A tryptophan lies among leucine and valine side chains at our site, near a helix rich in polar residues. The target is a DUF1330 domain-containing protein from an Alphaproteobacteria bacterium, and the binder is a nanobody. Every structure and binding outcome here is a computed prediction, and none comes from an experiment.

Here is the target: METYIIFTREEPIQDEAAMQAYRAINASGPRTEGLEALAVYGEITGLEGETPDGAVVLKFPDRATALKWYYSPKYQEALAHRKRAANYRAFMIEGLSTGTGQAG

And here is the starting nanobody: QVQLQESGGGLVQPGGSLRLSCAASGSISGILSEGWYRQPPGKQREWVATIMRSGKIFYADSVKGRFAISRDNAKNTVYLQMNDLKPEDTAVYYCNADIAFSGSWGQGTQVTVSS

Here is the predicted structure of the unmutated complex.
Amino acid sequence: METYIIFTREEPIQDEAAMQAYRAINASGPRTEGLEALAVYGEITGLEGETPDGAVVLKFPDRATALKWYYSPKYQEALAHRKRAANYRAFMIEGLSTGTGQAG
Amino acid sequence: QVQLQESGGGLVQPGGSLRLSCAASGSISGILSEGWYRQPPGKQREWVATIMRSGKIFYADSVKGRFAISRDNAKNTVYLQMNDLKPEDTAVYYCNADIAFSGSWGQGTQVTVSS
């Protein structure tokens, strides 16, 4: 089942150098297979409650691929910088079933 | 894919100026930000400046007031104007394009600040 990881930045960036180190690590090396970036800090329109300072929506073909990316050594190194940079929430949600395209 | 080519490095005396260029080509519509990083001799690569697609600009504290980043959209080129250069600015300077959990780096251009 397709799986999404959603990040919200809850407050403004408090350490810009740390945020840029996070971005540089993510912008290095080969693209993670299966990762699709659906939204990356696009303009946010608040509809209810407090509006986050930023948001990211990532899509993966399945839960295992999403967790493999999140717990990869590269992303975990980047994550240390992101935690210094700003207050985030992150969670994973399974998508709707899309049916199977099994070869008949 | 995005290809990046830096130019403009060289040898300069303390207090001097240089302008670095980073020309981008290929699939450039996906670039969310461009930035300059530097690696001083024997040290880790460190961030210098970033310009976002929106035009918002950020600088590392060590270069604020001396360096200016800018972008010429018609030429797909990002510049780093470096003024009042100091020996501690000696480094290989790299440009980077952030393409959402992917990206490209240039090959680097050497800046040497020495008397």
């Amino acid at each position: 089942m397709e799986t999404y990881i959603i990040f919200t930045r809850e407050e403004p960036i408090q350490d810009e150098a740390a945020m840029q180190a996070y971005r540089a690590i993510n912008a290095s090396g080969p693209r993670t297979e299966g990762l699709e970036a659906l939204a990356v800090y696009g303009e946010i329109t608040g509809l209810e409650g407090e509006t986050p300072d930023g948001a990211v929506v990532l899509k993966f073909p399945d839960r295992a691929t999403a967790l493999k990316w999140y717990y990869s050594p590269k992303y975990q190194e980047a994550l240390a910088h992101r935690k210094r940079a700003a207050n985030y929430r992150a969670f994973m949600i399974e998508g709707l079933s899309t049916g199977t395209g099994q070869a008949g | 894919q995005v290809q990046l080519q830096e130019s403009g490095g060289g040898l300069v005396q303390p207090g001097g100026s240089l302008r670095l260029s980073c020309a981008a080509s290929g699939s450039i519509s996906g670039i969310l930000s461009e930035g300059w990083y530097r690696q001083p001799p024997g040290k880790q690569r460190e961030w210098v400046a970033t310009i976002m697609r929106s035009g918002k600009i950020f600088y590392a504290d060590s270069v604020k007031g001396r360096f200016a980043i800018s972008r010429d959209n018609a030429k797909n080129t990002v510049y780093l104007q470096m003024n009042d250069l100091k020996p501690e600015d000696t480094a290989v300077y790299y440009c980077n394009a952030d393409i959402a959990f992917s990206g490209s780096w240039g090959q680097g251009t050497q800046v040497t600040v020495s008397s």

Numbering runs sequentially along each chain, without an antibody scheme. At the start, the binder's Phe101, in CDR3, rests against that tryptophan, Trp69, and the target's Asn26, Leu35, Val56 and Leu58. Framework and CDR2 residues cover the target helix from Glu16 to Ala24. Each variant is made from, and compared with, the best design so far, which we call the template.

What happens to predicted binding with A100L, in CDR3, is that it drops sharply. Ala100 only grazes the target's Arg31, Ala37 and Val40, and with leucine no reliable complex emerges. There may be too little room for a larger side chain.

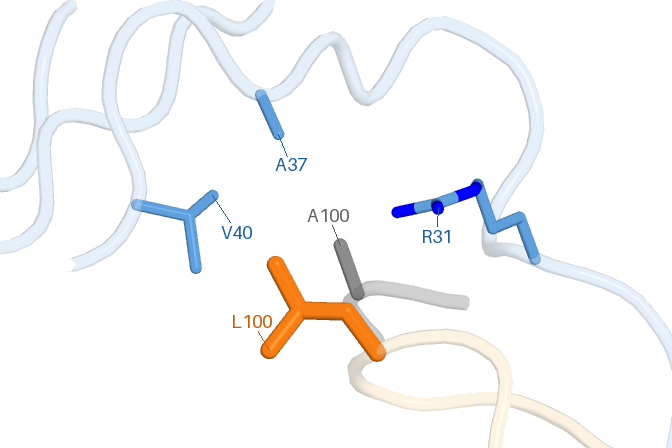
A100L is shown with the old side chain gray, the new one orange, and target residues Arg31, Ala37 and Val40 blue. Dashes in these pictures mark polar contacts in a single prediction; the text follows the consensus of the predictions, so the two can differ.

The modelled interaction of the variant with D98F and G103Q loses much of its strength against the template. Both CDR3 residues originally brush the target's Ala27, and Asp98 also its Arg23. The variant has no dependable placement, and either substitution could be responsible.

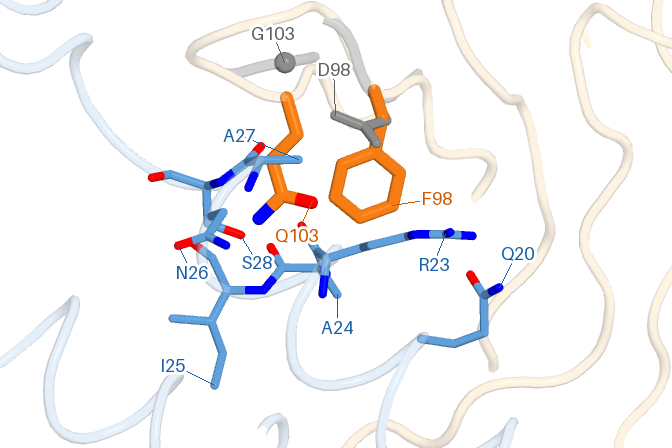
D98F and G103Q are laid onto the template's pose, beside target residues including Arg23 and Ala27.

For S33T, in CDR1, predicted affinity is up. Serine makes no lasting contact, whereas threonine packs against the target's Arg23. Its extra methyl group plausibly meets the hydrocarbon stretch of the arginine. This variant becomes the template.

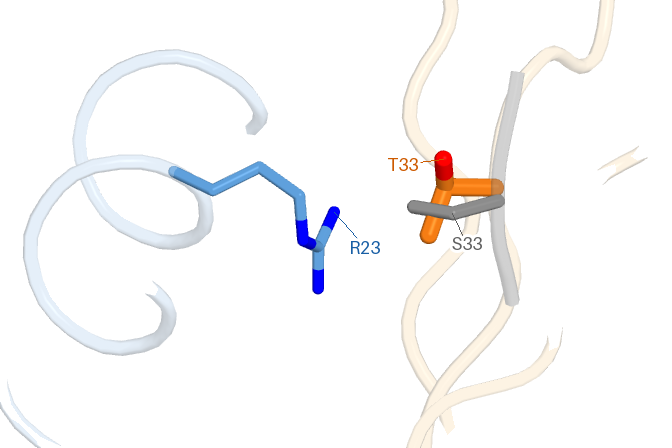
S33T is shown with the target's Arg23.

With L32I in CDR1 and F58Y in CDR2, predicted binding goes far down. Position 32 still lies against the target's Val40, and position 58 against its Glu16. A branch has moved and a hydroxyl has been added, but the contacts don't explain the loss.

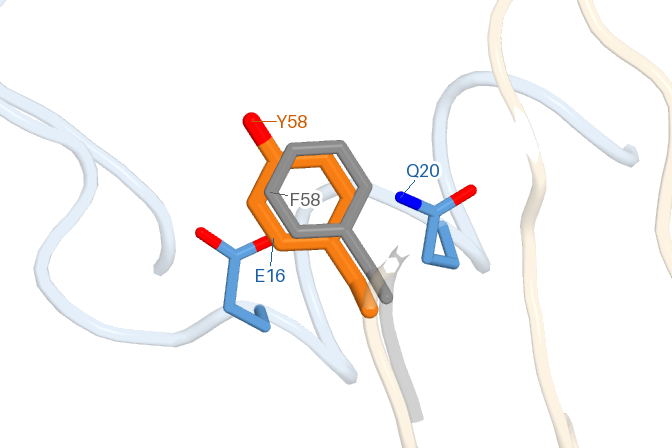
F58Y is shown with the target's Glu16 and Gln20.

The variant pairing F58Y with G103Q makes a far weaker modelled interaction than the template. In the template, Phe58 touches the target's Glu16, and Gly103 now forms a backbone-to-backbone hydrogen bond with its Gly29. The variant cannot be placed with confidence, and we can't separate the two effects.

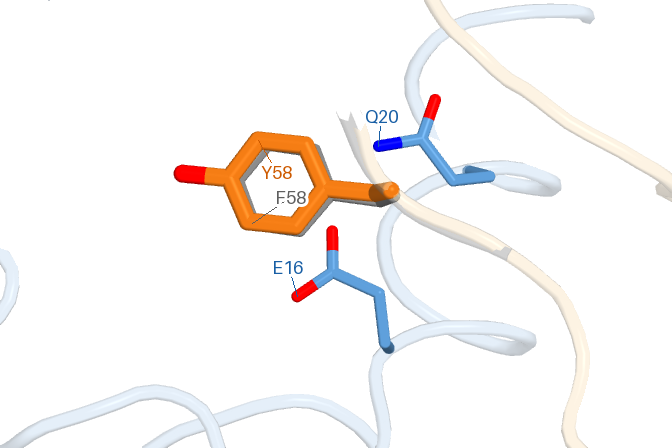
F58Y is laid onto the template's pose, near the target's Glu16 and Gln20.

For G103T alone, the affinity prediction points steeply down. Glycine's bond to the target's Gly29 gives way to an uncertain arrangement. Glycine permits close approaches and backbone angles that threonine resists, and this loop probably needs that freedom.

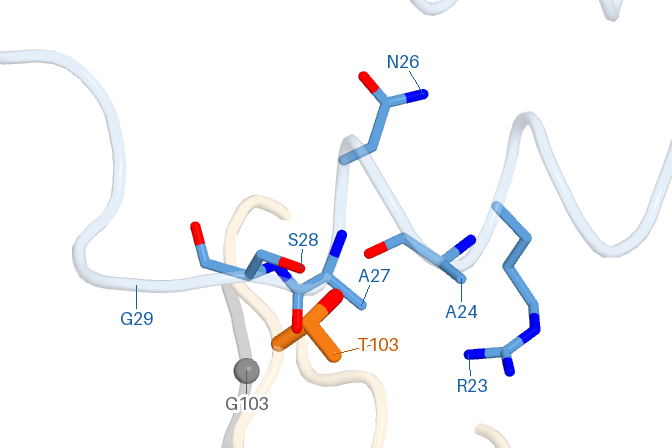
G103T is overlaid on the template's pose, with target residues including Ala27, Ser28 and Gly29.

What happens with M52Y, in CDR2, together with D98F is that predicted binding goes down. Met52 has no stable contact, while tyrosine hydrogen-bonds to the target's Glu16, Gln20 and Arg23. Phe98 still touches that arginine but gives up aspartate's salt bridge to it. The binder's Thr33, Asn96 and Ile99 also lose contacts with the target's Arg23, Ala27 and Arg31, respectively. The new bonds apparently don't repay those losses.

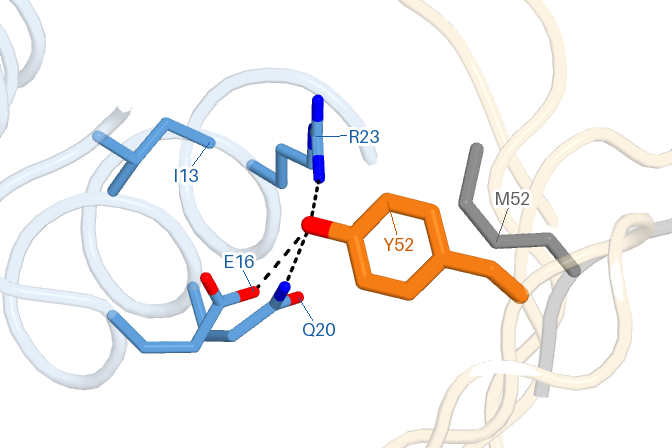
M52Y is shown with the target's Ile13, Glu16, Gln20 and Arg23.

The modelled interaction of the variant with L32R in CDR1 and I99L in CDR3 gains strength over the template. Arginine keeps leucine's packing against the target's Val40 and adds a hydrogen bond to its backbone. Leu99 retains isoleucine's backbone bond to the target's Arg31. Nearby, the binder's Ser102 picks up the target's Pro30 while losing bonds to the backbone of its Gly29 and Arg31. Either substitution could supply the gain, and both go forward.

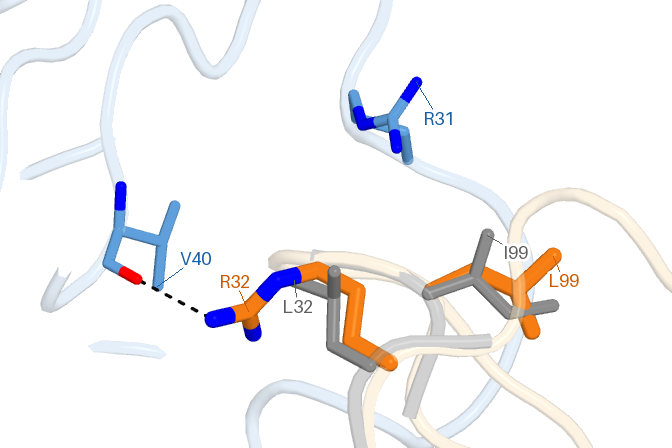
L32R and I99L are shown with the target's Arg31 and Val40.

For R32Q, predicted affinity is about level. Glutamine loses both the packing and the hydrogen bond at the target's Val40, which suggests that those contacts contribute little. The template keeps Arg32.

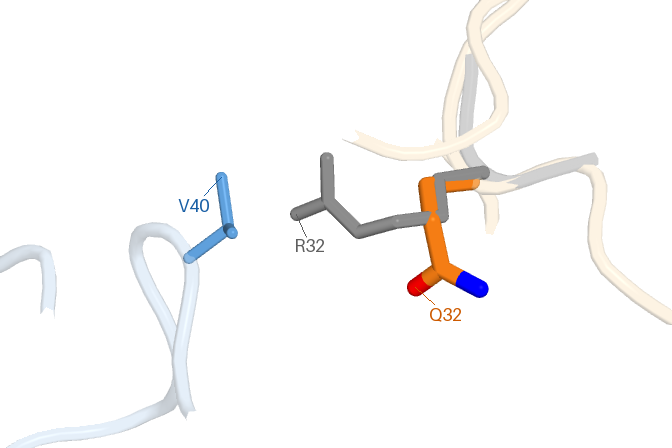
R32Q is shown with the target's Val40.

With D98F by itself, predicted binding falls a long way. Asp98 sits against the target's Arg23 and Ala27 and pairs with the arginine's positive charge. Phenylalanine yields no trustworthy complex, probably because a bulky, neutral ring cannot replace that salt bridge.

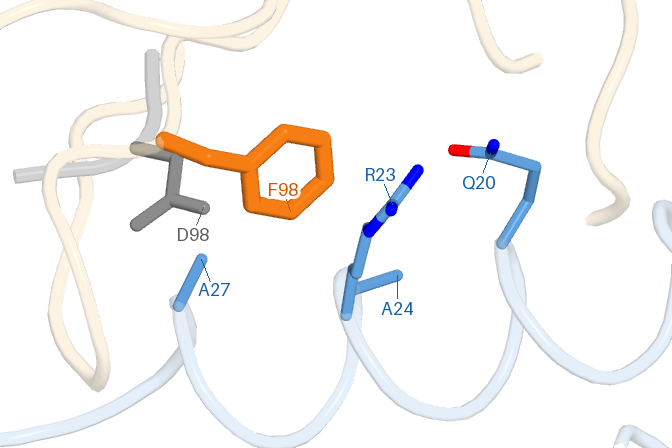
D98F is shown with the target's Gln20, Arg23, Ala24 and Ala27.

The variant carrying T50N and F101M loses a great deal of modelled strength. Thr50, in CDR2, hydrogen-bonds to the target's Gln20, while Phe101 nestles against its Asn26, Val40, Val56, Leu58 and Trp69. No clear binding arrangement survives. Flexible methionine may fill that mostly hydrophobic patch less well than a ring, though Asn50 could also be the cause.

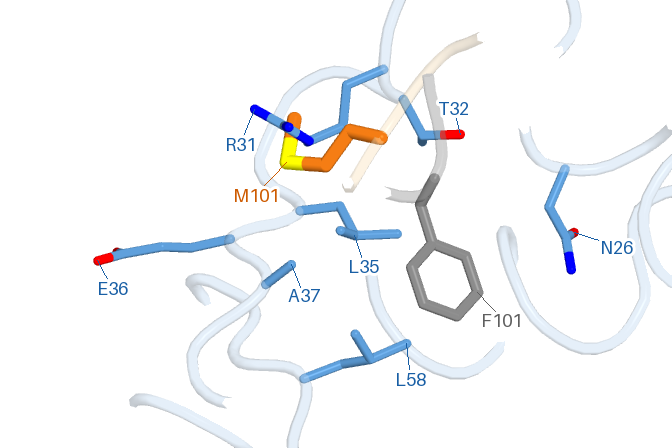
F101M is laid onto the template's pose, among target residues including Asn26, Leu35 and Leu58.

For D98N with F101L, predicted affinity is sharply down. Asparagine removes the charge facing the target's Arg23, and leucine removes the ring beside its Trp69. Both substitutions look conservative, yet together they leave the binder's position unresolved.

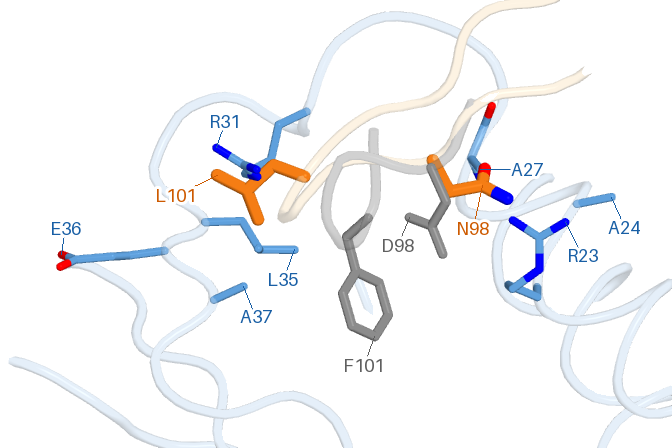
F101L and D98N are overlaid on the template's pose, with target residues including Arg23, Ala27 and Leu35.

What happens to predicted binding with T33G and G103R is that it plunges. Glycine strips away the side chain that meets the target's Arg23, and arginine adds bulk where the binder's backbone meets the target's Gly29. Either might explain why no convincing complex forms.

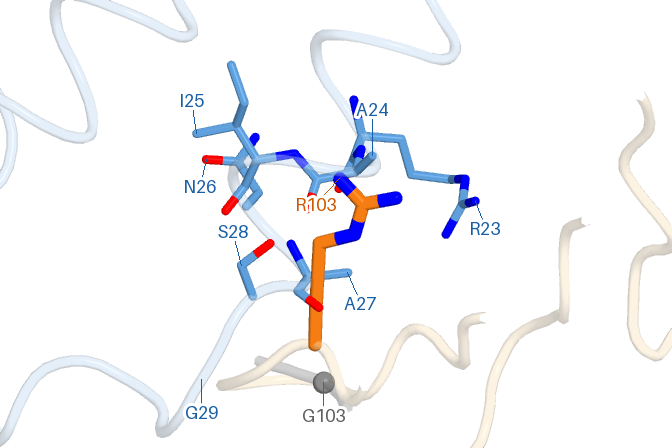
G103R is laid onto the template's pose, along the target from Arg23 to Gly29.

The modelled interaction with N96D and F101Y is much weaker than the template's. Asn96, in CDR3, hydrogen-bonds to the target's Arg23 and the backbone of its Ala27. Aspartate lacks the amide's hydrogen-bond donor, and tyrosine brings a hydroxyl to the hydrophobic patch. The variant's placement is uncertain, so both remain suspects.

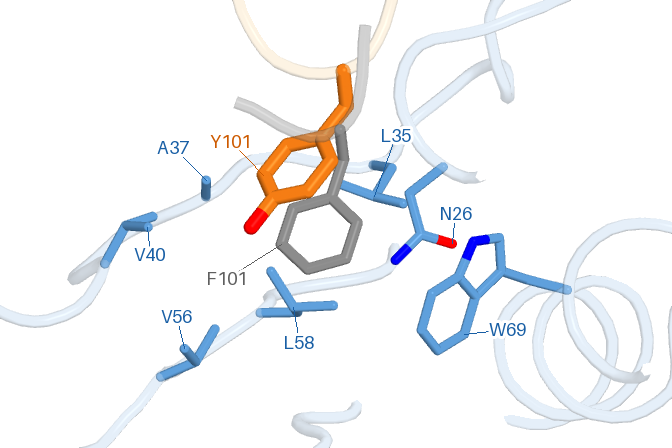
F101Y is shown with target residues including Val40, Val56, Leu58 and Trp69.

For N96H with S104G, both in CDR3, expected affinity is far lower. A ring replaces the amide that bonds to the target's Arg23 and Ala27, while glycine replaces a serine that only skims that alanine. Crowding or a looser loop could account for the lack of a reliable complex.

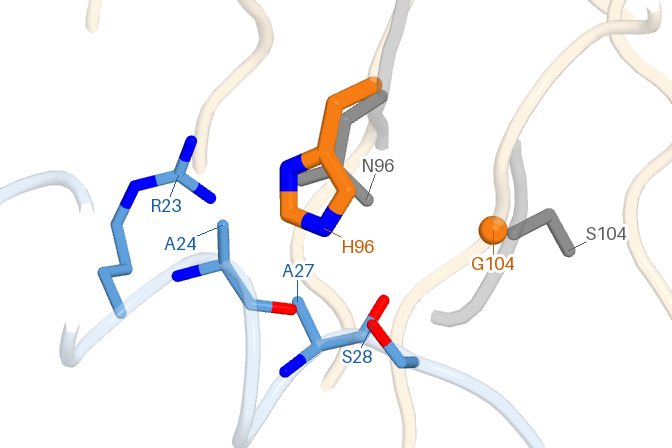
N96H and S104G are overlaid on the template's pose, beside the target's Arg23, Ala24, Ala27 and Ser28.

With A97Q, also in CDR3, predicted binding goes down steeply. Alanine hardly reaches the target's Ala27, yet glutamine leaves no well-defined complex. So light a contact doesn't explain this, although space may be tight.

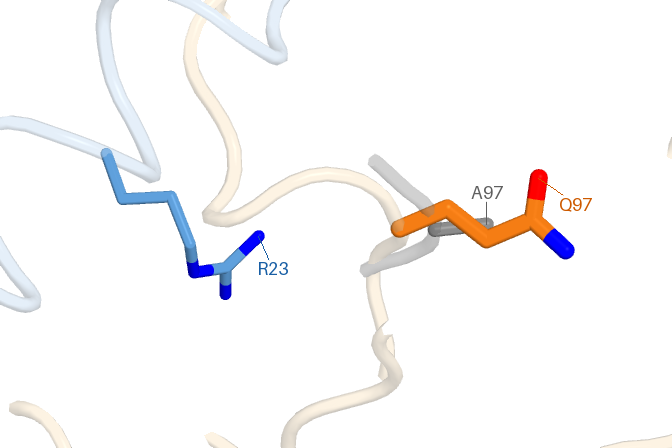
A97Q is laid onto the template's pose, near the target's Arg23.

The modelled interaction of the L99F variant loses strength against the template. Position 99 keeps its backbone bond to the target's Arg31, but the binder's Phe101 loses touch with the target's Val40. The larger side chain may shift the loop.

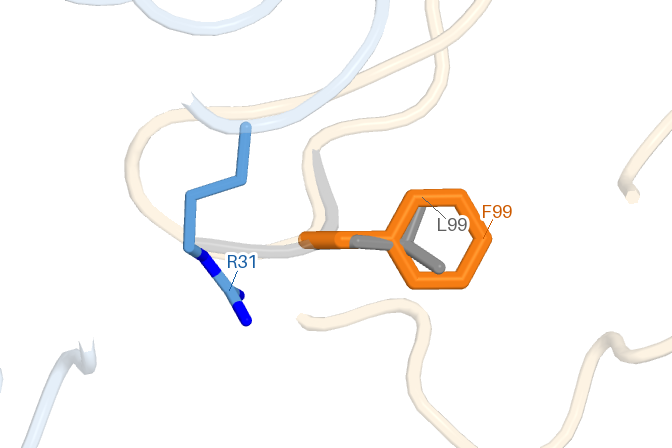
L99F is shown with the target's Arg31.

So the best design carries L32R, S33T and I99L, and it is predicted to bind far better than the starting nanobody, with a confidently modelled interface.

Here is its sequence: QVQLQESGGGLVQPGGSLRLSCAASGSISGIRTEGWYRQPPGKQREWVATIMRSGKIFYADSVKGRFAISRDNAKNTVYLQMNDLKPEDTAVYYCNADLAFSGSWGQGTQVTVSS

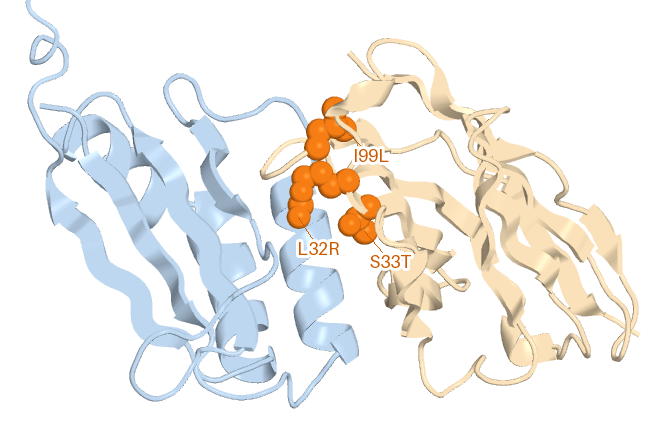
The whole final complex has the target in pale blue, the binder in pale orange, and the side chains changed by L32R, S33T and I99L as orange spheres.

What, then, does this target want? The predictions favor a binder that surrounds the target's Arg23, with threonine at 33 for packing, asparagine at 96 for hydrogen bonds and aspartate at 98 for a salt bridge. They favor phenylalanine at 101 against the hydrophobic patch around the target's Trp69, although positions 96 and 101 are only ever changed alongside others. The binder's Tyr37, Trp47, Thr50, Phe58 and Trp105 cover the helix, while its backbone from 99 to 103 bonds to the target's Asn26, Gly29 and Arg31. Position 32 accepts arginine or glutamine, and 99 does better with leucine than with phenylalanine.

The predictions argue against trading the charge at 98 for a ring, and against enlarging the binder's Ala97, Ala100 or Gly103. Even where these residues scarcely touch the target, the models favor keeping them small.